User: What surface of the target does this binder cover?

Model: The nanobody lies across a helix and a neighbouring strand of a DUF2188 domain-containing protein from Bhargavaea. The helix face is rich in glutamate, with hydrophobic and basic side chains in between.

User: Here are the starting sequences.

Target: MGKNIHVIPVDDRWGVKAEGESEPSQVVDTQEEAFEIGRELAKQERSELLIHGEDGQIRERNTYGKDPFPPRG

Nanobody: QVQLQESGGGLVQAGGSLRLSCAASGITLSSLYAAWYRQTPGKQRERIAIIFRVGVTIYVDSVKGRFTISRDDAKNTMYLQMNSLIPEDTAVYYCNLKDPRTADDEEFWGRGTQVTVSS

Backbone model:
Amino acid sequence: MGKNIHVIPVDDRWGVKAEGESEPSQVVDTQEEAFEIGRELAKQERSELLIHGEDGQIRERNTYGKDPFPPRG
Amino acid sequence: QVQLQESGGGLVQAGGSLRLSCAASGITLSSLYAAWYRQTPGKQRERIAIIFRVGVTIYVDSVKGRFTISRDDAKNTMYLQMNSLIPEDTAVYYCNLKDPRTADDEEFWGRGTQVTVSS
Repeated sequence: MGKNIHVIPVDDRWGVKAEGESEPSQVVDTQEEAFEIGRELAKQERSELLIHGEDGQIRERNTYGKDPFPPRG
Repeated sequence: QVQLQESGGGLVQAGGSLRLSCAASGITLSSLYAAWYRQTPGKQRERIAIIFRVGVTIYVDSVKGRFTISRDDAKNTMYLQMNSLIPEDTAVYYCNLKDPRTADDEEFWGRGTQVTVSS
């Protein structure tokens, strides 16, 4: 069972943080970049991706316990 | 036509190092996710490292601290530096490119290169 992944605002940038950690493991310029990284990490962990707004409130939750795009070929 | 060519595999003693290369043609690496997978006979292909367009890297626990993914945008080539190799690292290694901008996450695969780690 892997940890859930959060996409959070970090000043004027965006962080990717595993649930239970005090600091993001990655900080990137845009929410889109953070989402892309967080999505792949949540898929690897077979967990959920929680996307926060600029106010810190969770706005979206994506579940990757089952890969919605199975490998081709 | 997109082509990916892996090189640098071979036989190495446990504790040794290898550097794998993946040269791409027909597509620009810097616009895509680049990853290394490995597969042993009878098992599913496992993604072990990924490098994102912004240069962020993610590894599975079994290789973290020993393997380093990188790319050279000028050479349109991705690398995997493998240090402190153990027999459990024996596998066929594949490079993989994925376009995160397409709805279907379009993927491209290399033909694979064998890495064999002897004890």

How do they fit together?

Model: All the structures and changes in binding here come from computation, not experiment. Numbering runs sequentially along each chain, without an antibody scheme.

The binder's CDR2 supplies much of the contact. Its Phe52 rests against the target's Glu36, Ile37 and Glu40, while Val54, Val56 and Ile58 cover neighbouring parts of the site. Tyr33 in CDR1 also meets the helix. The binder's Arg47, Arg53 and Asp104 form salt bridges with the target's Glu40, Glu36 and Arg72, respectively.

User: What happens with Asp104 to Glu in the binder's CDR3?

Model: Predicted binding is essentially unchanged. Asp104 pairs with the target's Arg72, whereas the longer glutamate keeps the charge but finds no stable partner. This suggests that the salt bridge contributes little. The starting design remains the running best.

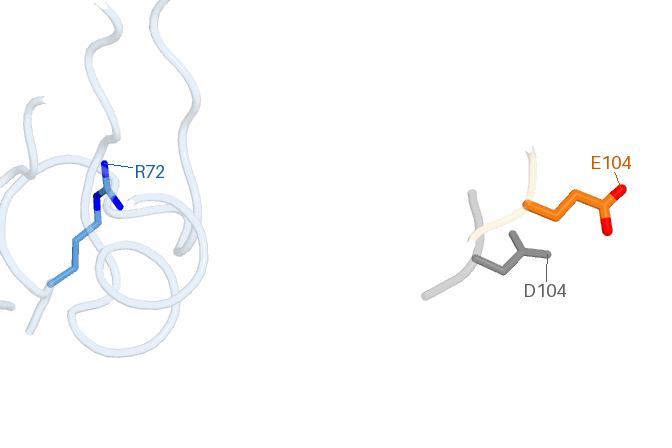
Asp104 to Glu near the target's Arg72, with the old side chain in gray, the new one in orange and target residues in blue. Here and below, any dashes link polar atoms that lie close in one sampled model; the description keeps to bonds found in a majority of the models.

User: What about Phe52 to Arg together with Val56 to Ile, both in CDR2?

Model: This design is a poorer predicted binder. Originally Phe52 covers the target's Glu36, Ile37 and Glu40, and Val56 touches Gln26 and Ile37. The variant cannot be placed reliably, so its contacts are unknown. Arginine might seem suited to glutamates, but it gives up a flat hydrophobic ring beside Ile37, and the larger isoleucine could crowd its spot. Either may be responsible, and neither is kept.

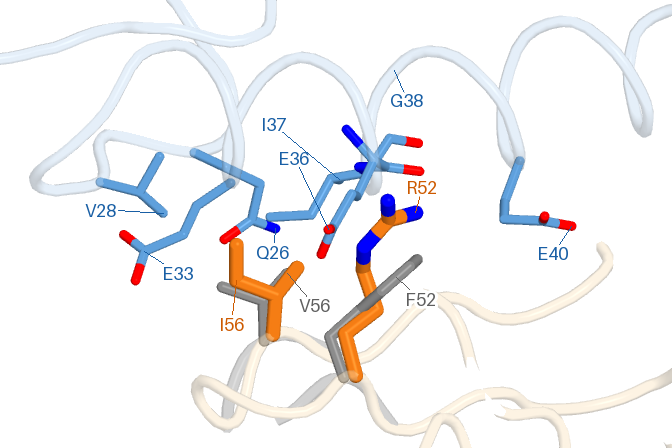
Phe52 to Arg and Val56 to Ile laid onto the earlier pose, near the target's Gln26, Glu36, Ile37 and Glu40.

User: And Thr102 to Gly in CDR3?

Model: Predicted binding is improved, and this design becomes the running best. Neither threonine nor glycine holds a steady contact with the target, so direct contacts don't explain the gain. Glycine allows backbone angles that a branched residue resists, which may let the loop settle more comfortably.

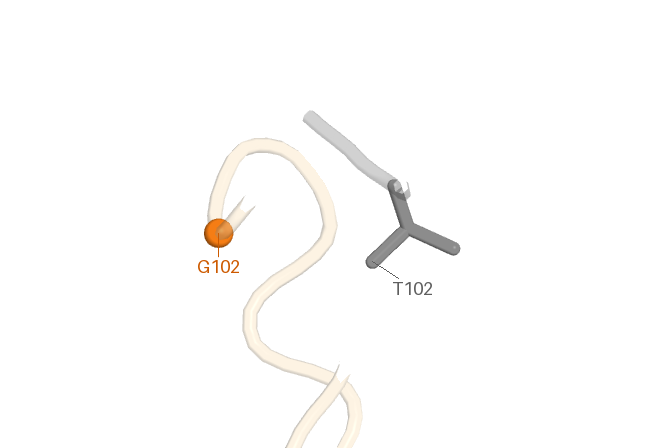
Thr102 to Gly with the old binder laid onto the new pose, and no target residue close enough to be drawn.

User: How does the running best respond to Phe52 to Arg, Val54 to Tyr and Pro100 to Tyr?

Model: Predicted affinity is much lower. Before the replacements, Phe52 sits on the helix, Val54 touches the target's Glu33, and the backbone of Pro100 in CDR3 hydrogen-bonds to the target's Arg39. Afterwards there is no dependable binding arrangement. Losing the ring, adding bulk at 54 or removing proline's rigidity could each contribute, and all three replacements are dropped.

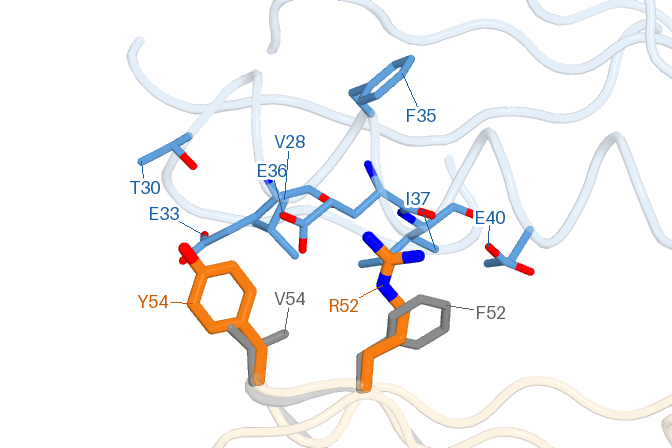
Phe52 to Arg and Val54 to Tyr laid onto the earlier pose, near the target's Glu33, Glu36, Ile37 and Glu40.

User: What do Phe52 to Ala and Ile58 to Thr do?

Model: They are expected to hurt badly, so the running best stands. Phe52 covers the middle of the helix face and Ile58 lies against the target's Leu41. Both replacements shrink a hydrophobic side chain, and the modelled complex becomes too uncertain to read. Less buried nonpolar surface is a plausible cause, though the two effects can't be separated.

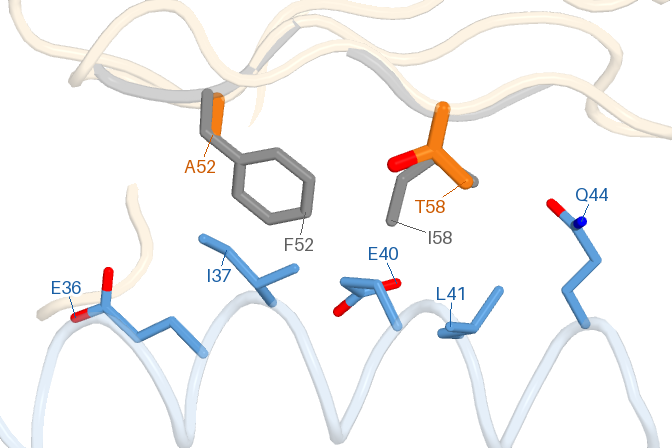
Ile58 to Thr and Phe52 to Ala laid onto the earlier pose, near the target's Glu36, Ile37, Glu40 and Leu41.

User: And Ile58 to Gln by itself?

Model: Predicted binding is greatly reduced, and isoleucine stays. Its contact with the target's Leu41 pairs two hydrocarbon side chains, while the glutamine variant has no trustworthy placement. A leucine side chain offers an amide no hydrogen bonds, so this position probably needs to be hydrophobic. Here the loss belongs to a single replacement.

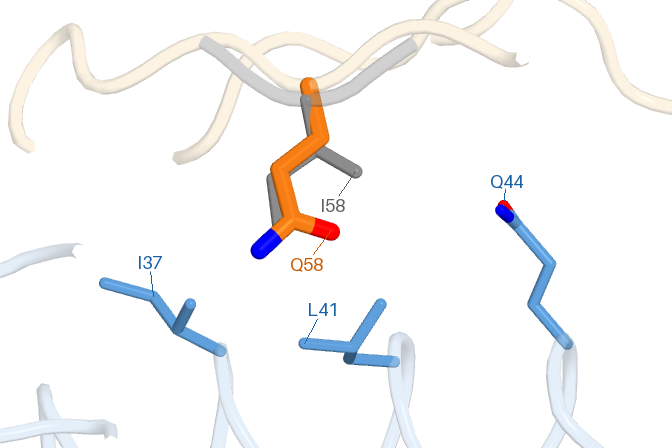
Ile58 to Gln beside the target's Ile37, Leu41 and Gln44.

User: What comes of Tyr33 to Leu in CDR1 with Val54 to Asn in CDR2?

Model: The pair is expected to help, and both enter the running best. Tyr33 touches the target's Glu36 and Glu40 and, by this stage, hydrogen-bonds to Arg39. Leucine keeps only the Glu40 contact. Val54 rests on the target's Glu33, whereas asparagine just grazes Val28, Glu33 and Ile37. The binder's Val60 also loses contact with the target's Gln44.

Thinner contacts don't readily explain a gain. Perhaps leucine fits more easily, or a polar amide suits the edge of an acidic patch, but neither can take the credit alone.

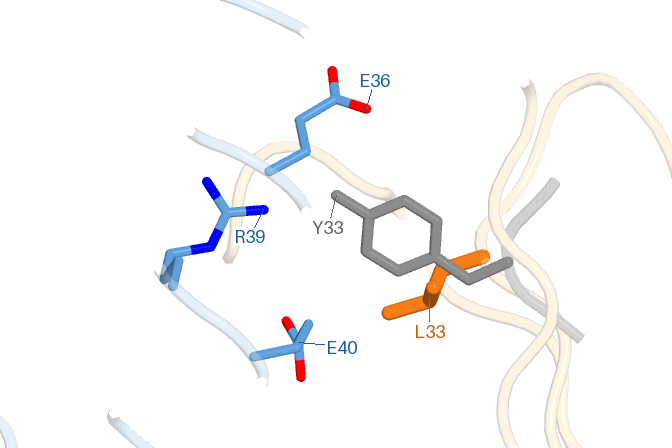
Tyr33 to Leu beside the target's Glu36, Arg39 and Glu40.

User: How about Lys98 to Asp and Asp104 to Thr in CDR3?

Model: Predicted affinity is higher, making this the running best. Lys98 only brushes the target's Glu40, and Asp104 has already lost its steady contact in the preceding design. Neither new residue has a lasting partner, although the binder's Val60 regains the target's Gln44. Removing a positive charge near the target's Lys43 might help, or the loop may shift, but the contacts leave the cause open.

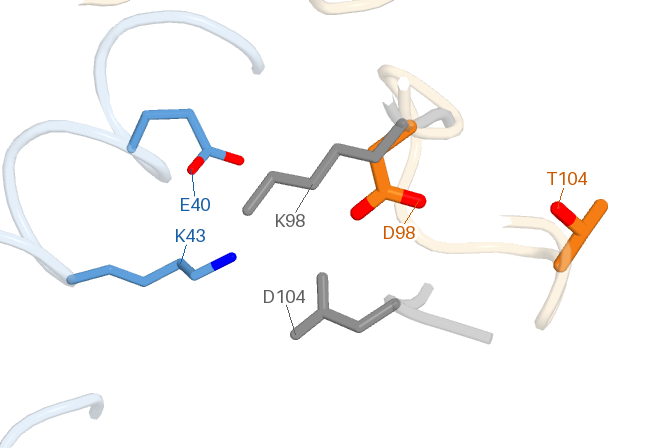
Lys98 to Asp and Asp104 to Thr, with the target's Glu40 and Lys43.

User: What about Leu29 to Ile in CDR1, plus Asp99 to Glu and Ala103 to Ile in CDR3?

Model: This is a better predicted binder, and all three carry into the running best. Positions 29 and 103 have no steady target contact before or after, and either acid at 99 only skims the target's Arg39.

The differences appear elsewhere. The binder's Asn54 settles against the target's Glu33, and its Pro100 and Arg101 against Glu36. Meanwhile its Tyr59 and Val60 let go of the target's Gln44, and Pro100 loses the hydrogen bond to Arg39. The replacements may work indirectly, shifting the loops toward the acidic start of the helix.

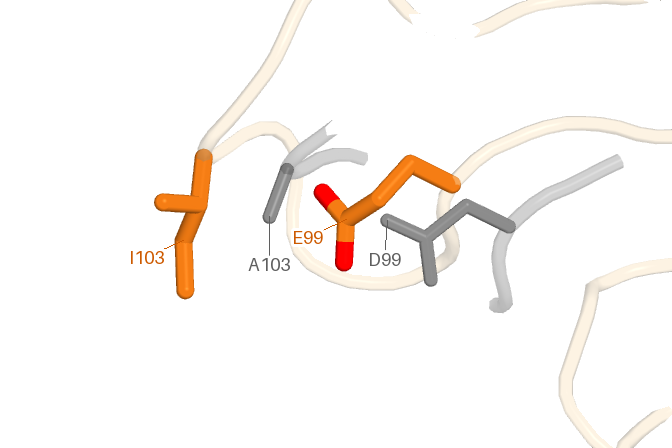
Asp99 to Glu and Ala103 to Ile, with no target residue near enough to be drawn.

User: What is the effect of Asn54 to Asp with Arg101 to Lys?

Model: Predicted binding is sharply reduced, and neither is kept. In the running best, Asn54 touches the target's Glu33, while Arg101 forms a salt bridge with Glu32 and leans on Glu36. The variant's position on the target is unresolved. Aspartate would put a negative charge beside a glutamate, and lysine lacks arginine's broad, flat guanidinium group, so either could be costly.

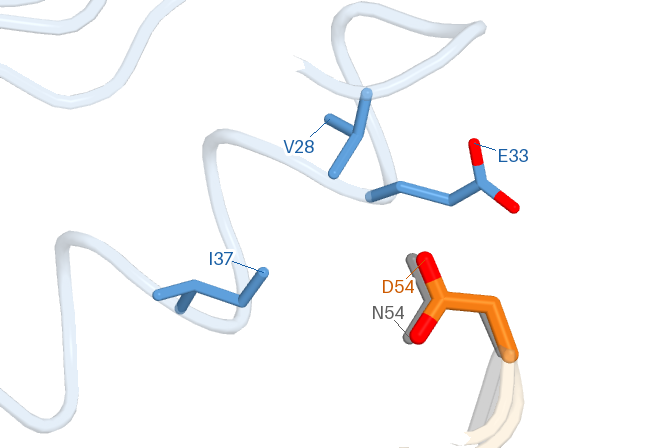
Asn54 to Asp laid onto the earlier pose, near the target's Val28, Glu33 and Ile37.

User: And Phe52 to Gly alone?

Model: The design is a far poorer predicted binder, so phenylalanine stays. Glycine removes the whole side chain that spans the target's Glu36, Ile37 and Glu40, and no reliable complex emerges. The ring probably anchors the interface by covering Ile37 and the hydrocarbon stems of the glutamates, though added backbone flexibility could also matter.

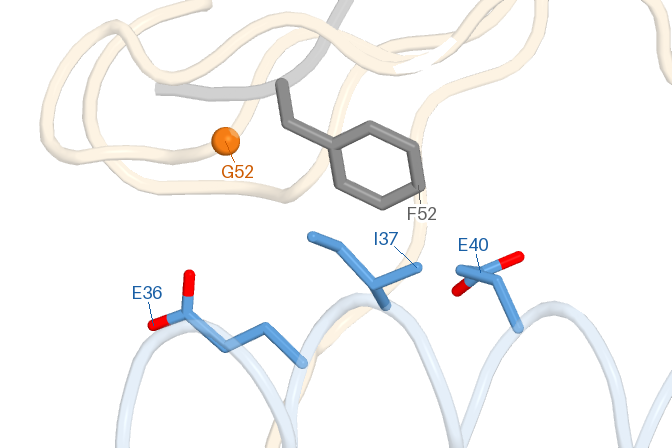
Phe52 to Gly beside the target's Glu36, Ile37 and Glu40.

User: What happens with Asp98 to Thr, Gly102 to Lys and Asp105 to Arg?

Model: Predicted affinity is far lower, and the running best is retained. Asp98 lightly touches the target's Lys43, Gly102 lightly touches its Arg39, and Asp105 has no steady partner. The variant can't be positioned with confidence. These replacements make CDR3 considerably more positive near basic target residues, so repulsion is plausible, as is a distorted loop without the glycine.

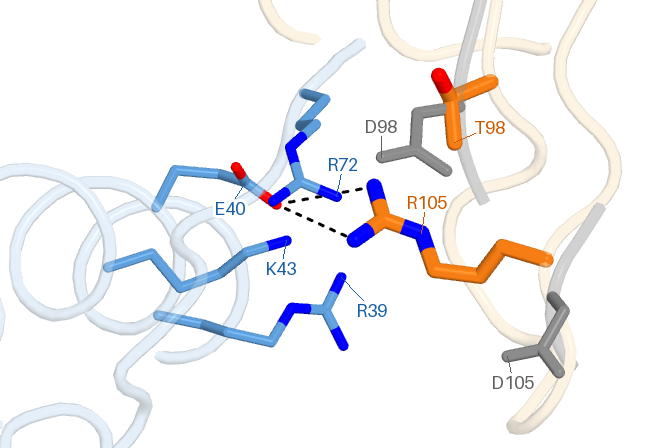
Asp105 to Arg and Asp98 to Thr, with the target's Arg39, Glu40, Lys43 and Arg72.

User: How do Asn54 to Ala and Gly102 to Ser fare?

Model: Together they are expected to hurt a great deal. Alanine only grazes the target's Glu33, where asparagine sits snugly, and serine loses glycine's faint contact with Arg39. The binder's Ile50 gains contact with the target's Glu40, evidently without compensating. A weaker fit at 54 or a more constrained loop could explain the loss, and both replacements are discarded.

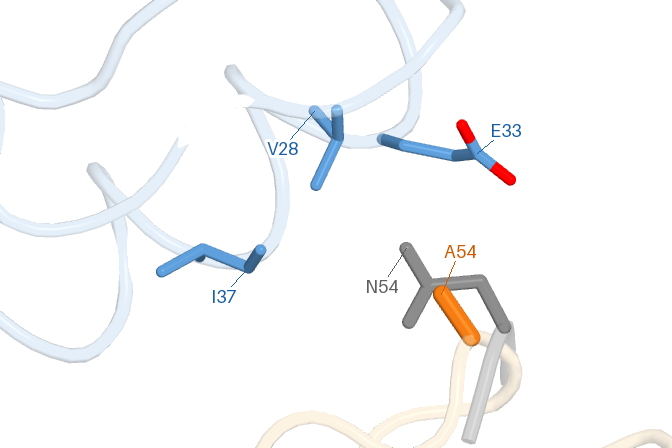
Asn54 to Ala beside the target's Val28, Glu33 and Ile37.

User: What about Phe52 to Tyr, Gly102 to Ala and Asp105 to Glu?

Model: Predicted binding is strongly reduced, leaving the running best in place. Beforehand, Phe52 lies on the helix, Gly102 brushes the target's Arg39, and Asp105 has no steady contact. No credible arrangement is found for the variant. Tyrosine's hydroxyl may fit poorly among the glutamates, but glycine is lost too, so this doesn't show that tyrosine alone is harmful.

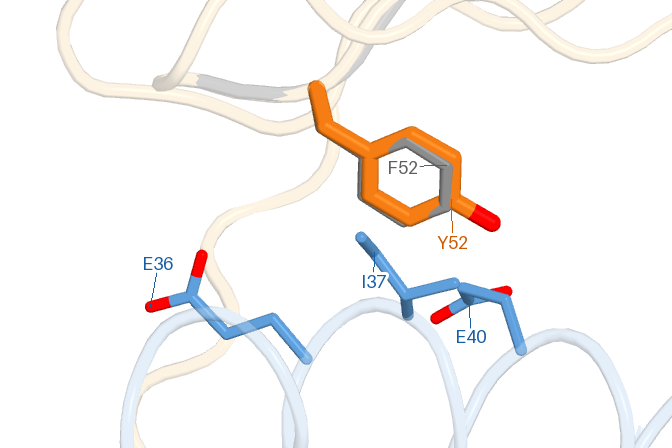
Phe52 to Tyr laid onto the earlier pose, near the target's Glu36, Ile37 and Glu40.

User: And Val56 to Ser in CDR2 with Glu107 to Tyr in CDR3?

Model: Predicted affinity is much lower, and neither carries forward. Valine touches the target's Gln26 and Ile37, while serine keeps only Ile37. Tyr107 reaches the target's Arg72, where glutamate has no steady contact. Elsewhere, the binder's Ile50 meets the target's Glu40 and Pro100 regains its hydrogen bond to Arg39, but Pro100 and Arg101 both leave Glu36. The new contacts seem a poor trade for the close fit on the helix and strand.

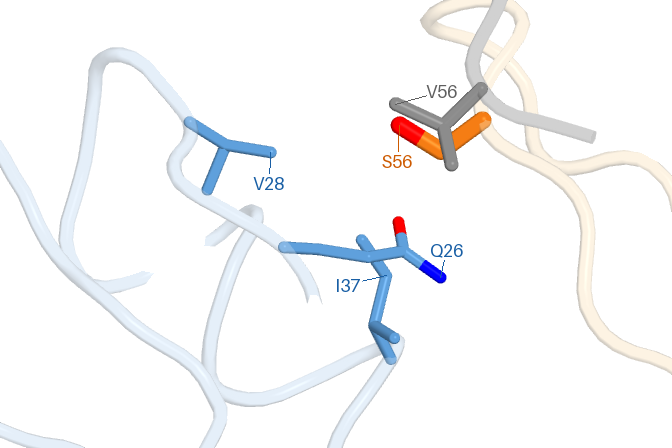
Val56 to Ser beside the target's Gln26, Val28 and Ile37.

User: What do Leu33 to Arg, Asp98 to Glu and Glu107 to Trp give?

Model: They give a much poorer predicted binder and are not kept. Arg33 preserves leucine's contact with the target's Glu40 and adds a salt bridge. However, Glu98 brings its negative charge close to that same glutamate, whereas Asp98 only brushes Lys43. Trp107 gains contact with the target's Arg72, which Glu107 lacks.

The binder's Pro100 recovers its hydrogen bond to Arg39, but Arg53 loses a salt bridge with the target's Glu32, and Arg101 comes away from Glu36. Repulsion and these losses may outweigh the additions.

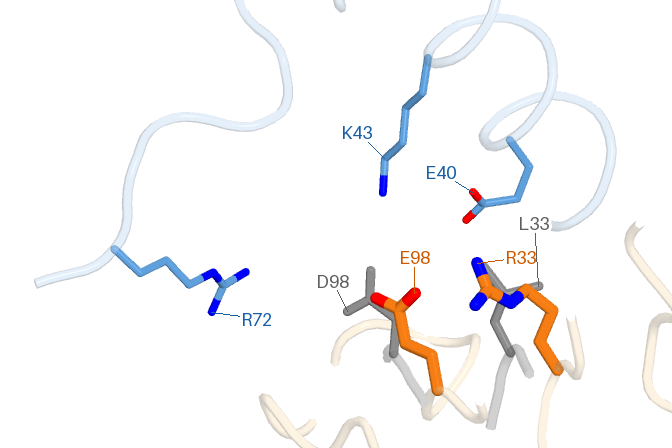
Leu33 to Arg and Asp98 to Glu, with the target's Glu40, Lys43 and Arg72.

User: Which design is best overall?

Model: It is the one that combines Leu29 to Ile, Tyr33 to Leu, Val54 to Asn, Lys98 to Asp, Asp99 to Glu, Thr102 to Gly, Ala103 to Ile and Asp104 to Thr. Its predicted binding is greatly improved over the start, although confidence in the modelled interface is only moderate.

Final nanobody: QVQLQESGGGLVQAGGSLRLSCAASGITISSLLAAWYRQTPGKQRERIAIIFRNGVTIYVDSVKGRFTISRDDAKNTMYLQMNSLIPEDTAVYYCNLDEPRGITDEEFWGRGTQVTVSS

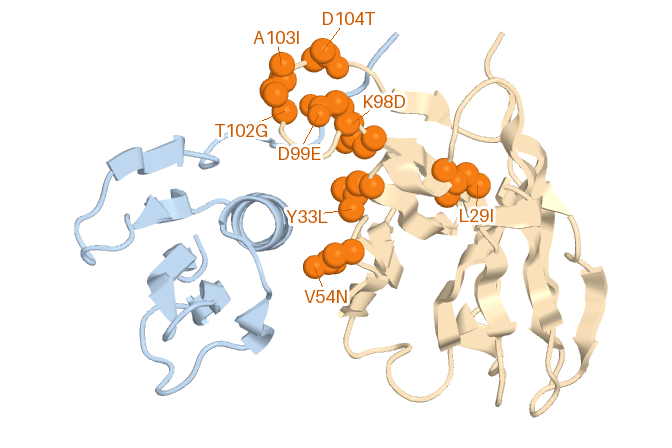
The whole final complex, with the target in pale blue, the binder in pale orange and side chains that differ from the start as orange spheres.

User: So what does this target want from a binder?

Model: The predictions favor a hydrophobic centre bordered by arginines. The binder's Phe52 covers the target's Ile37 and neighbouring glutamates, Ile58 meets Leu41, and Val56 spans Gln26 and Ile37. Around them, the binder's Arg47 pairs with the target's Glu40, Arg53 with Glu32 and Glu36, and Arg101 with Glu32. Leu33, a neutral Asn54 and Pro100 complete the fit along the helix, while glycine at 102 appears to suit the loop.

The clearest things to avoid are removing the ring at 52 and placing a polar side chain such as glutamine at 58. With less certainty, because the replacements come in groups, the predictions also disfavor acids close to the target's Glu33 or Glu40, a markedly more positive CDR3, and aromatic residues at 107 that reach Arg72 while contact with Glu36 is lost.